Side-chain substitutions in a minibinder against methylmalonyl-CoA epimerase

The target is methylmalonyl-CoA epimerase from Actinomycetes.

Target sequence: MRRIDHVAIAAHDADAAAQYYEGTLGMRRVRDEEVAETGSRLVWLEPVGMPAGGARFQIVQPLRDGPVAEFLSLRGEGLHHVCFAVDDAAAFLAERGEEESALFTGGFGLPCAFLGSAPEGMAVEIVEPAPGAQASPVDPVDPVDPVGAEHPWT

Starting binder sequence: SNEELQEELNEKTAEFLQGIADKLADLIEDYFDKGGNGKDKKEFKKEFKKYKKDAKKDIKKFEKEYKKIKEEMKKN

Structure prediction before any mutation:
């Protein structure tokens, strides 16, 4: 578990959160998608100039009741999970004694799972990247700075 | 030049954000390496609280640096 695929921030309004990060931390929006299995909207951000293989950033907005909506209700907006890239997600789960049924189709349509026994306050995800998979570019949206918004990271 | 300033800003931003992500990943990996039991959960809770406090401070400092460079670009 050495390679970070992404850090995810839960938000009520992914557009507002993305605009904040684009305007204050020099990120750009590279993908905007809905994941049916989790009922979530994912807005992907990358710092301009991040080298290949660098960490990516994700804003997760729940579109229905579920674990992310519950997180927002109990803890507010903020750091939700870290996702690590693994060569074989099913094998990784098996080595941990976890059920293959934990796998779901996540962002970029890739196999993902949240790990059991995660530390308090932080979900931990794994993803199996596909060879040659590429993000679908989304043109940057002009920033609108949220007045009085706190950084979800803090 | 503004091109040089923007390139410098891009590099600094990427380095900063990668560093914040790496520190968090290190905490999580250490937690699992130790076994992820009740004692490790308590230790992680303490370290995560410190991480969040330090990250908030570091992000605020970086935002000031980012804004300063953008203001310098406007003068050119």
């Amino acid at each position: 578990m050495r390679r970070i695929d992404h850090v995810a921030i839960a938000a009520h309004d992914a557009d507002a959160a993305a605009q904040y990060y684009e305007g204050t931390l020099g990120m750009r929006r590279v993908r905007d998608e809905e994941v049916a299995e989790t009922g979530s909207r994912l807005v992907w951000l990358e710092p301009v100039g991040m080298p290949a293989g660098g960490a990516r950033f994700q804003i997760v907005q729940p579109l229905r009741d579920g674990p992310v909506a519950e997180f927002l209700s109990l803890r507010g907006e903020g750091l939700h999970h870290v996702c690590f890239a693994v060569d074989d997600a099913a094998a990784f789960l098996a080595e941990r004694g976890e059920e293959e049924s934990a796998l779901f189709t996540g962002g970029f349509g890739l196999p993902c799972a949240f790990l059991g026994s995660a530390p308090e306050g932080m979900a931990v995800e794994i993803v199996e990247p596909a060879p040659g998979a590429q993000a679908s570019p989304v043109d940057p949206v002009d920033p609108v700075d949220p007045v009085g918004a706190e950084h979800p990271w803090t | 030049s503004n091109e040089e300033l923007q390139e410098e800003l891009n590099e600094k931003t990427a380095e900063f954000l990668q560093g914040i992500a790496d520190k968090l990943a290190d905490l999580i990996e250490d937690y699992f390496d130790k076994g992820g039991n009740g004692k490790d959960k308590k230790e992680f809770k303490k370290e995560f609280k410190k991480y969040k406090k330090d990250a908030k401070k570091d992000i605020k400092k970086f935002e000031k640096e980012y804004k300063k460079i953008k203001e310098e670009m406007k003068k050119n």

All structures and binding effects described here are model predictions, and experiments might show something different.

The first variant is Ala25Gly, in helix 1 of the binder, where the alanine rests against target Ile4 and Phe84. Predicted binding is essentially unchanged. Glycine hardly reaches either residue, which suggests that the alanine methyl group contributes little. The starting design remains the parent sequence, the best so far and the one on which the next variant is built.

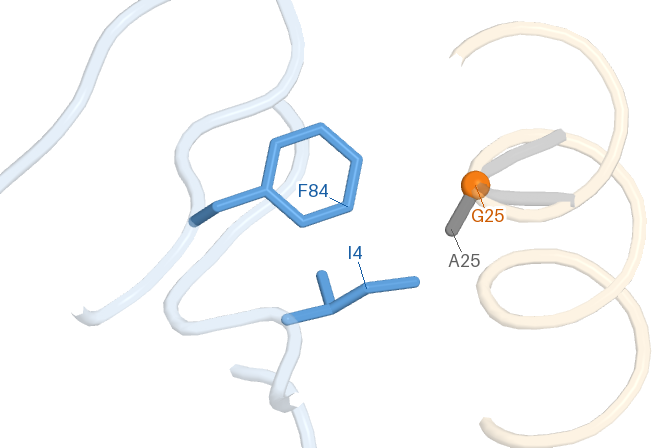
Ala25Gly beside target Ile4 and Phe84, with the old side chain in gray, the new one in orange and target residues in blue. Dashes in these pictures mark polar contacts in a single prediction; only those that persist from model to model count as bonds in the text.

Glu29Leu/Phe32Leu/Phe48Leu alters both helices. In helix 1, Glu29 forms a salt bridge with target Arg2 and touches Met1 and Phe84, while Phe32 lies against target Met1, Arg96, Leu115 and Val124. In helix 2, Phe48 meets target Leu79 and Met122. The modelled interaction gets stronger, and this variant becomes the parent sequence.

Leu29 now packs against target Arg2 and Phe84, and binder Asp33 takes over the salt bridge. Leu32 stays on target Arg96 and Leu115 and adds a hydrogen bond from its backbone to that arginine, while Leu48 sits on target Gly121 and Met122. Leucines may fit these surfaces well enough to outweigh a hydrogen bond lost between binder Tyr31 and target Ser117, but no single substitution can be credited.

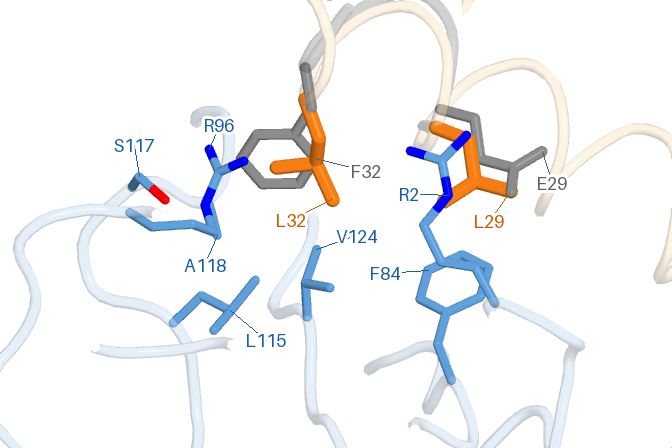
Phe32Leu and Glu29Leu, with target Arg2, Phe84, Arg96, Leu115 and Val124.

Leu24Phe/Leu29Met/Leu32Met replaces three leucines in helix 1. Leu24 touches target Leu79, Val82 and Met122, and the other two make the contacts just described. Computed binding goes down. Phe24 additionally reaches target Val7 and Met29 keeps the same partners, but Met32 trades target Arg96 and Leu115 for Val124, giving up the hydrogen bond. Either that loss or crowding by the new ring could be responsible.

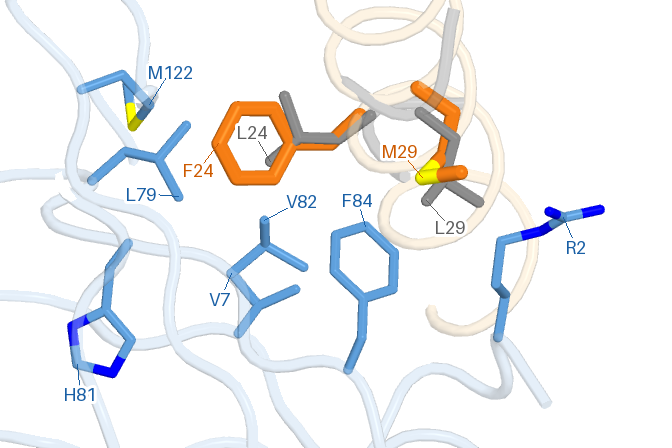
Leu24Phe and Leu29Met, with target Arg2, Val7, Leu79, Val82, Phe84 and Met122.

Ile28Val removes one carbon from a helix 1 side chain that lies against target Val82, Phe84, Met122 and Val124. Predicted binding is improved, and the substitution joins the parent sequence. Valine keeps the contacts with the target's strand residues Val82, Phe84 and Val124 but leaves Met122, while binder Leu24 exchanges target Met122 for Val7. The smaller branched side chain probably lets the helix settle more comfortably against these hydrophobic strands.

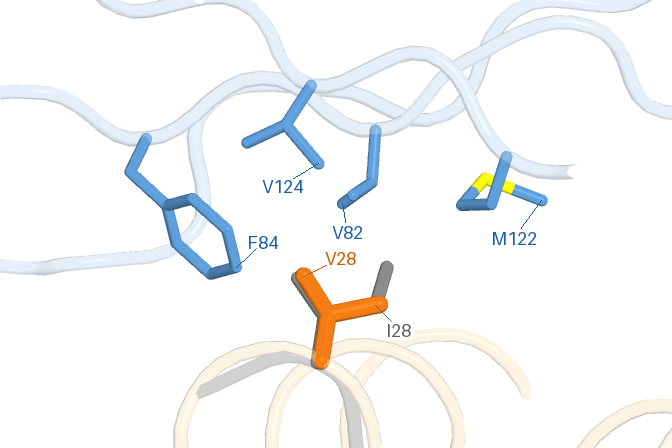
Ile28Val among target Val82, Phe84, Met122 and Val124.

In Leu24Phe/Leu29Gln/Lys52Arg, the outgoing Leu24 touches target Val7, Leu79 and Val82, and Leu29 touches target Arg2 and Phe84. Lys52, in helix 2, lies near the like charge of target Arg75. The combination is predicted to be harmful. Phe24 adds target His81 and Met122, and Arg52, still near Arg75, hydrogen-bonds to the target backbone at Leu79, Gly121 and Thr154. However, Gln29 loses target Phe84, and the salt bridge from binder Asp33 disappears. These losses may outweigh the gains, although Phe24 is also suspect, having appeared in an earlier weakened variant.

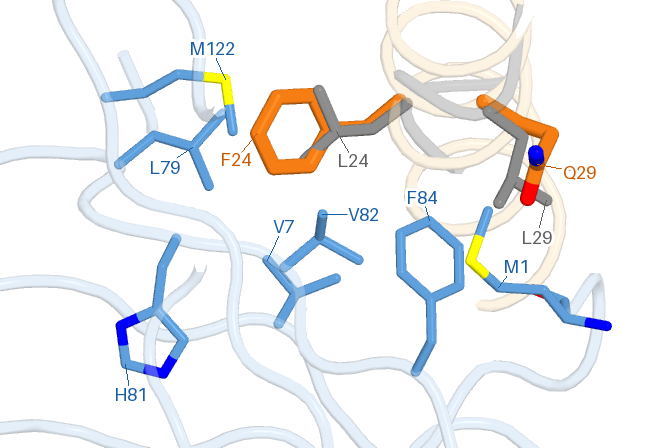
Leu24Phe and Leu29Gln, with target Val7, Leu79, His81, Val82, Phe84 and Met122.

Next comes Ala14Gln/Leu17Phe/Glu63Ala. In helix 1, Ala14 touches the target loop at Gly49 and Met50, and Leu17 sits among target Met27, Pro47 and Phe57. In helix 2, Glu63 hydrogen-bonds to target Tyr20 and rests on Thr24 and Leu25. Computed binding stays about level, so the parent sequence is kept. Gln14 hydrogen-bonds to the target backbone at Val48 and Gly49, Phe17 adds target Leu25, and Ala63 loses the bond to the tyrosine. From this variant alone, we cannot tell whether the effects cancel or are each small.

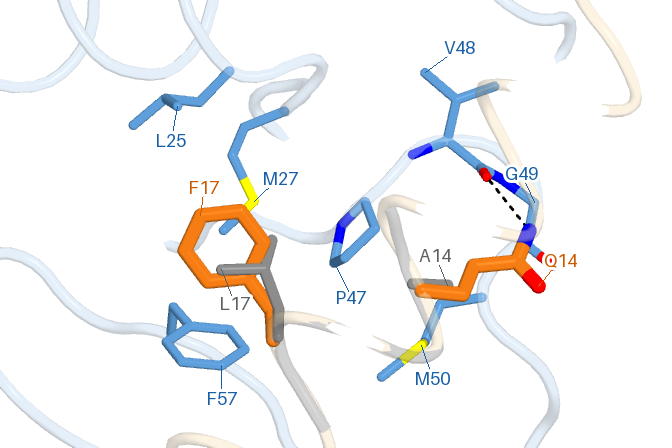
Leu17Phe and Ala14Gln, with target Leu25, Met27, Phe57 and Pro47 through Met50.

Leu17Met/Ile20His/Glu63Phe revisits Leu17 in its hydrophobic cluster and Glu63 beside target Tyr20, and also changes Ile20, which leans from helix 1 onto target Trp153. The modelled interaction gets weaker. Met17 keeps its partners and adds target Met50, but His20 makes no lasting contact, and Phe63 touches only target Thr24. Losing the nonpolar contact with the tryptophan is a plausible cause, though the other substitutions may share the blame.

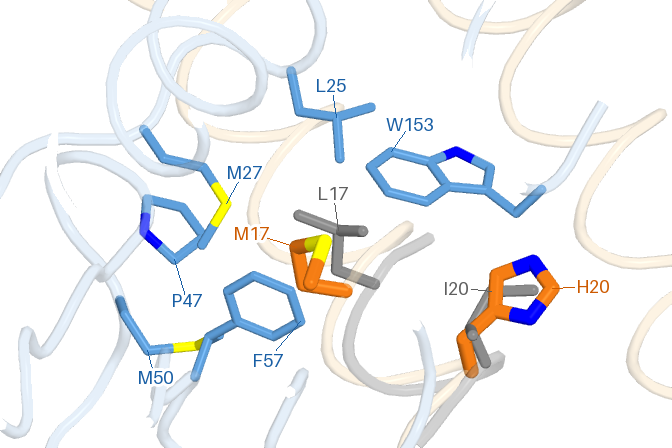
Leu17Met and Ile20His, with target Met27, Pro47, Met50, Phe57 and Trp153.

Ala25Glu/Leu29Tyr/Tyr66His changes two helix 1 residues that contact target Phe84, along with a helix 2 tyrosine that covers target Thr24, Leu25 and Gly26. Predicted binding is reduced. Glu25 and Tyr29 keep the partners of their predecessors, while His66 leaves target Gly26 and hydrogen-bonds to the backbone of Thr24. One likely cost is placing a charged glutamate against target Ile4 and Phe84, whose nonpolar side chains cannot replace the water it must shed.

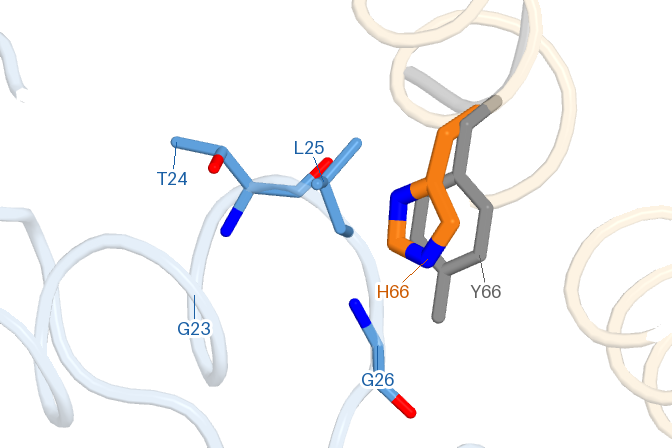
Tyr66His beside target Gly23, Thr24, Leu25 and Gly26.

Ala14Gln/Ala25Gly/Met73Ile replaces the alanine on target Gly49 and Met50, the alanine on target Ile4 and Phe84, and a helix 2 methionine with no stable target contact. The set is predicted to be harmless, but brings no clear gain and is not kept. Gln14 again hydrogen-bonds to the target loop, Gly25 only grazes its neighbours, and Ile73 remains out of contact. The new hydrogen bonds seem to be worth little overall.

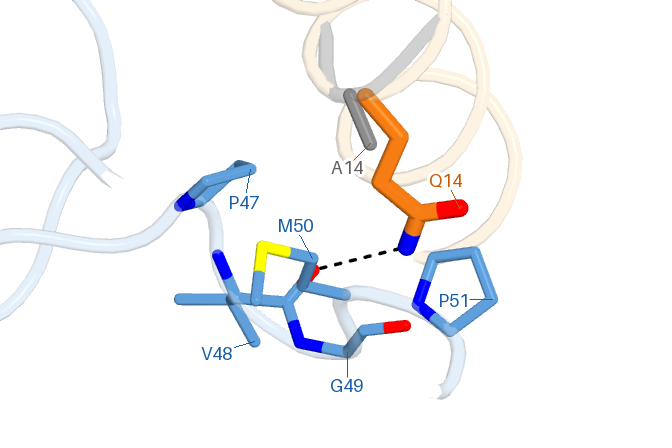
Ala14Gln beside target Pro47, Val48, Gly49, Met50 and Pro51.

Ala25Phe puts an aromatic ring where a methyl group meets target Ile4 and Phe84. Computed binding goes down. Phe25 touches both residues and reaches target Arg3 as well, so missing contacts do not explain the result. Since glycine is tolerated here and the variant with glutamate also fares worse, the likeliest reading is that there is little room at this position.

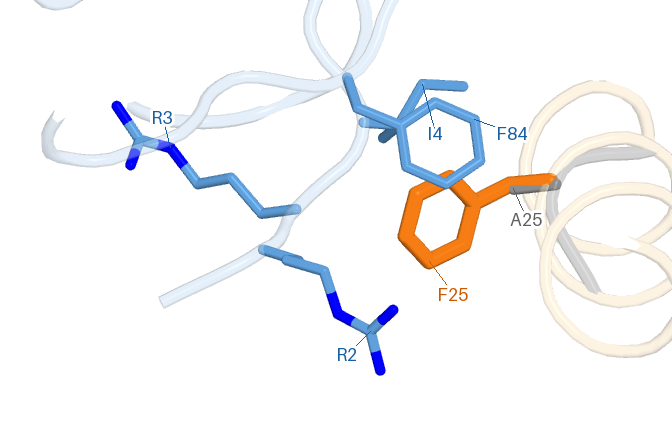
Ala25Phe with target Arg2, Arg3, Ile4 and Phe84.

Val28Leu/Phe62Ser/Tyr66Ala changes the valine on target Val82, Phe84 and Val124, together with two aromatic residues of helix 2. Phe62 touches target Leu25, and Tyr66 spans target Thr24 to Gly26. The modelled interaction gets much weaker, and the binder shifts its position on the target. Leu28 extends to target Pro119 and Met122, Ser62 and Ala66 scarcely reach the surface, and binder Asp33 loses its salt bridge. Removing the rings may release an anchor while the larger leucine pushes against the strands, but these effects cannot be separated.

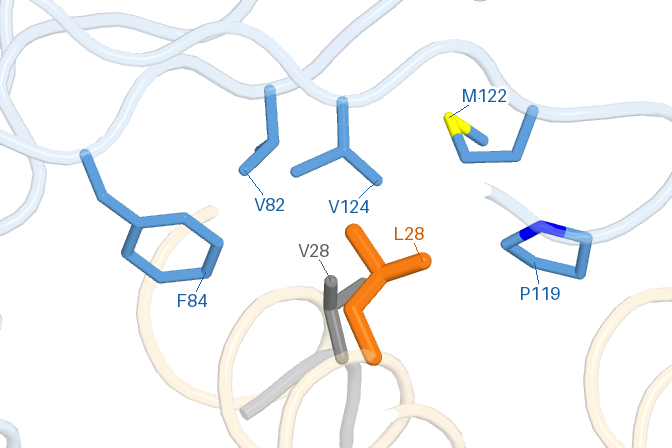
Val28Leu among target Val82, Phe84, Pro119, Met122 and Val124.

Thr13Val swaps a hydroxyl for a methyl group on a helix 1 residue that only brushes target Leu25. There is no appreciable change in predicted binding, and the parent sequence stands. Valine makes only glancing contact with target Leu25 and Pro47, so the position is probably too peripheral for this change in polarity to matter.

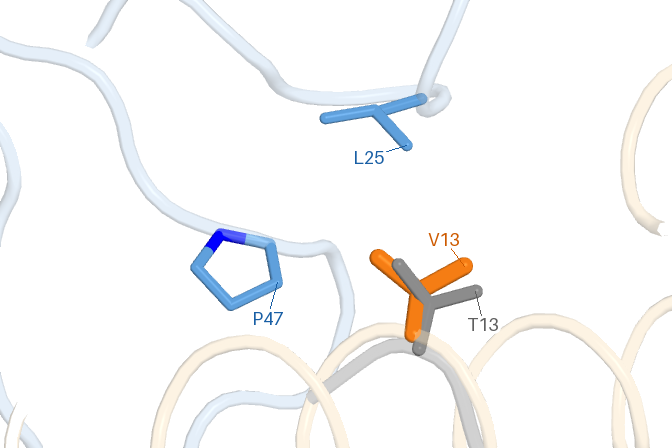
Thr13Val near target Leu25 and Pro47.

Leu17Phe now appears alone, replacing the leucine among target Met27, Pro47 and Phe57. Computed binding holds about steady, so leucine stays. The ring keeps those partners and adds target Leu25 and Trp153. This site apparently has room for a larger hydrophobic group, yet leucine already seems to collect most of the benefit.

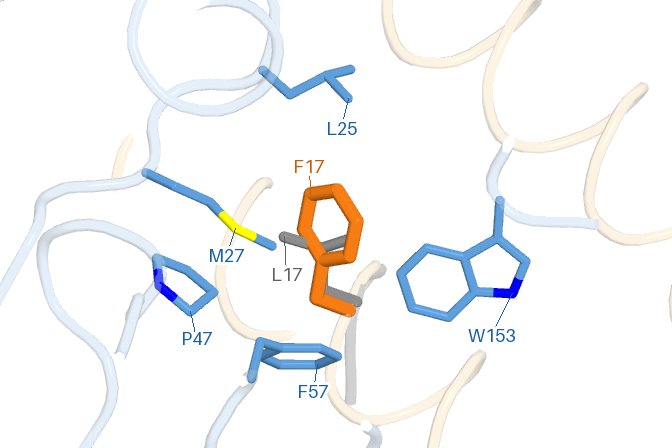
Leu17Phe with target Leu25, Met27, Pro47, Phe57 and Trp153.

Ala14Gln is also tested alone, at the alanine facing target Gly49 and Met50. The modelled interaction is about as strong as before, and the substitution is not carried forward. Glutamine once more hydrogen-bonds to the target backbone at Val48 and Gly49, while binder Gln18 loses its packing against target Gly54 and Ala55. That loss may offset the gain, or the new bonds may simply replace bonds to water.

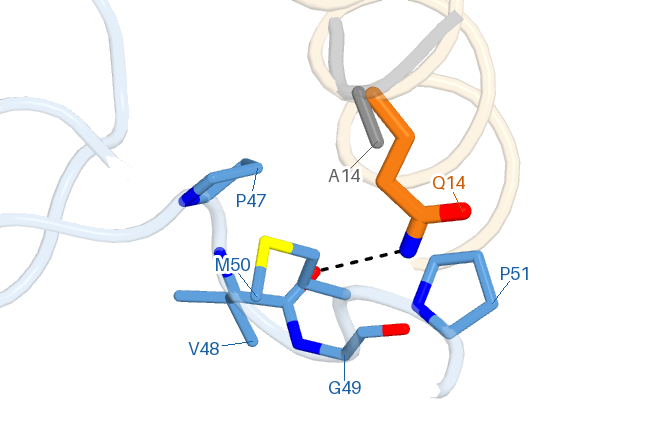
Ala14Gln alongside the target segment from Pro47 to Pro51.

Ala14Met/Phe44Met/Phe62Trp changes the same alanine and two phenylalanines of helix 2. Phe44 rests on target Pro119 and Met122, and Phe62 on target Leu25. Together, the substitutions are predicted to be harmful. Met14 contacts target Pro47 and Pro51 in place of Gly49 and Met50, Met44 keeps only target Pro119, and Trp62 stays on target Leu25. Thinner packing at position 44 is a reasonable explanation, though no variant isolates it.

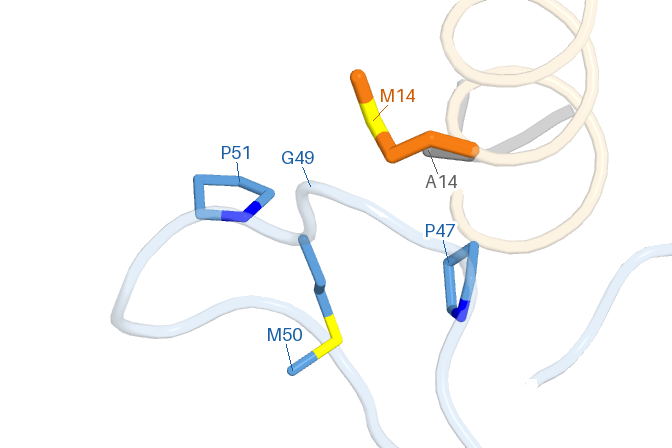
Ala14Met with target Pro47, Gly49, Met50 and Pro51.

Glu63Ala shortens the helix 2 side chain that hydrogen-bonds to target Tyr20 and lies on Thr24 and Leu25. Predicted binding is effectively unchanged, and the parent sequence is retained. Alanine loses the hydrogen bond and most of the packing, while binder Ile59 comes into contact with target Leu25. The glutamate's contacts therefore appear dispensable or easily compensated.

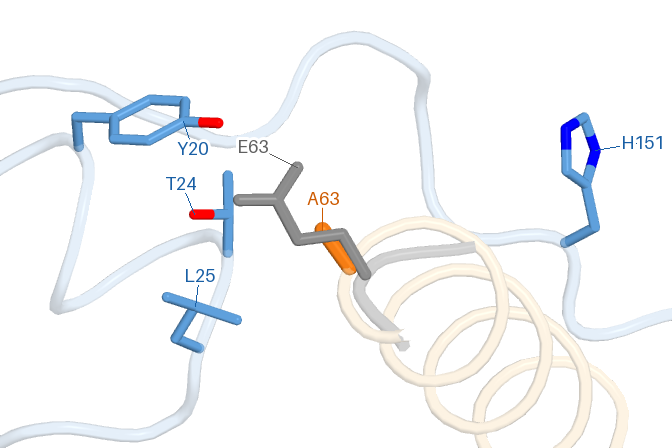
Glu63Ala near target Tyr20, Thr24, Leu25 and His151.

The best design overall is Ile28Val/Glu29Leu/Phe32Leu/Phe48Leu, which has a confidently modelled interface and improved predicted binding relative to the start.

Final binder sequence: SNEELQEELNEKTAEFLQGIADKLADLVLDYLDKGGNGKDKKEFKKELKKYKKDAKKDIKKFEKEYKKIKEEMKKN

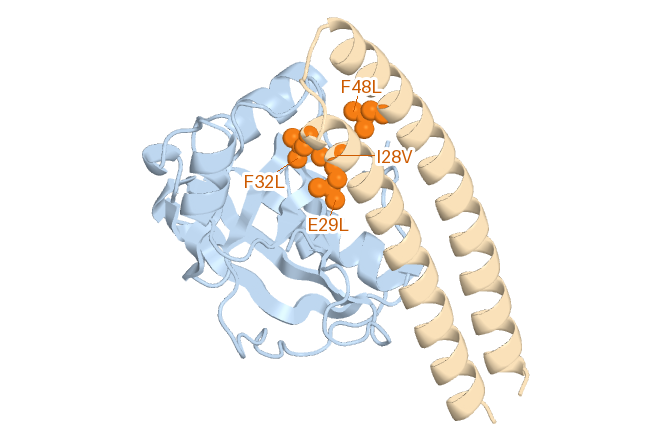
The whole final complex, with the target in pale blue, the binder in pale orange and the side chains that differ from the start as orange spheres.

Against this target, the predictions favor compact hydrophobic side chains where helix 1 meets the strands bearing target Ile4, Val7, Leu79, Val82, Phe84 and Val124. On the binder, that means leucine at 24, alanine or glycine at 25 and valine at 28, with the preferences at 25 and 28 supported by single substitutions. Leucines at 29, 32 and 48 are favored as a group, in an arrangement where binder Asp33 pairs with target Arg2.

Around this core, the predictions favor leucine or phenylalanine at binder position 17. They also support keeping Ile20 on target Trp153, Phe44 on target Pro119 and Met122, and Phe62 and Tyr66 around target Leu25, although that evidence comes from combined substitutions. Valine at binder position 13, glutamine at 14 and alanine at 63 make little difference. The changes to avoid are added bulk at 25 and, less certainly, charge at 25, larger side chains at 24 and 28, and removal of the aromatic rings at 62 and 66. Extra contacts and hydrogen bonds do not by themselves raise computed binding here, which seems to depend more on nonpolar side chains of a size that fits.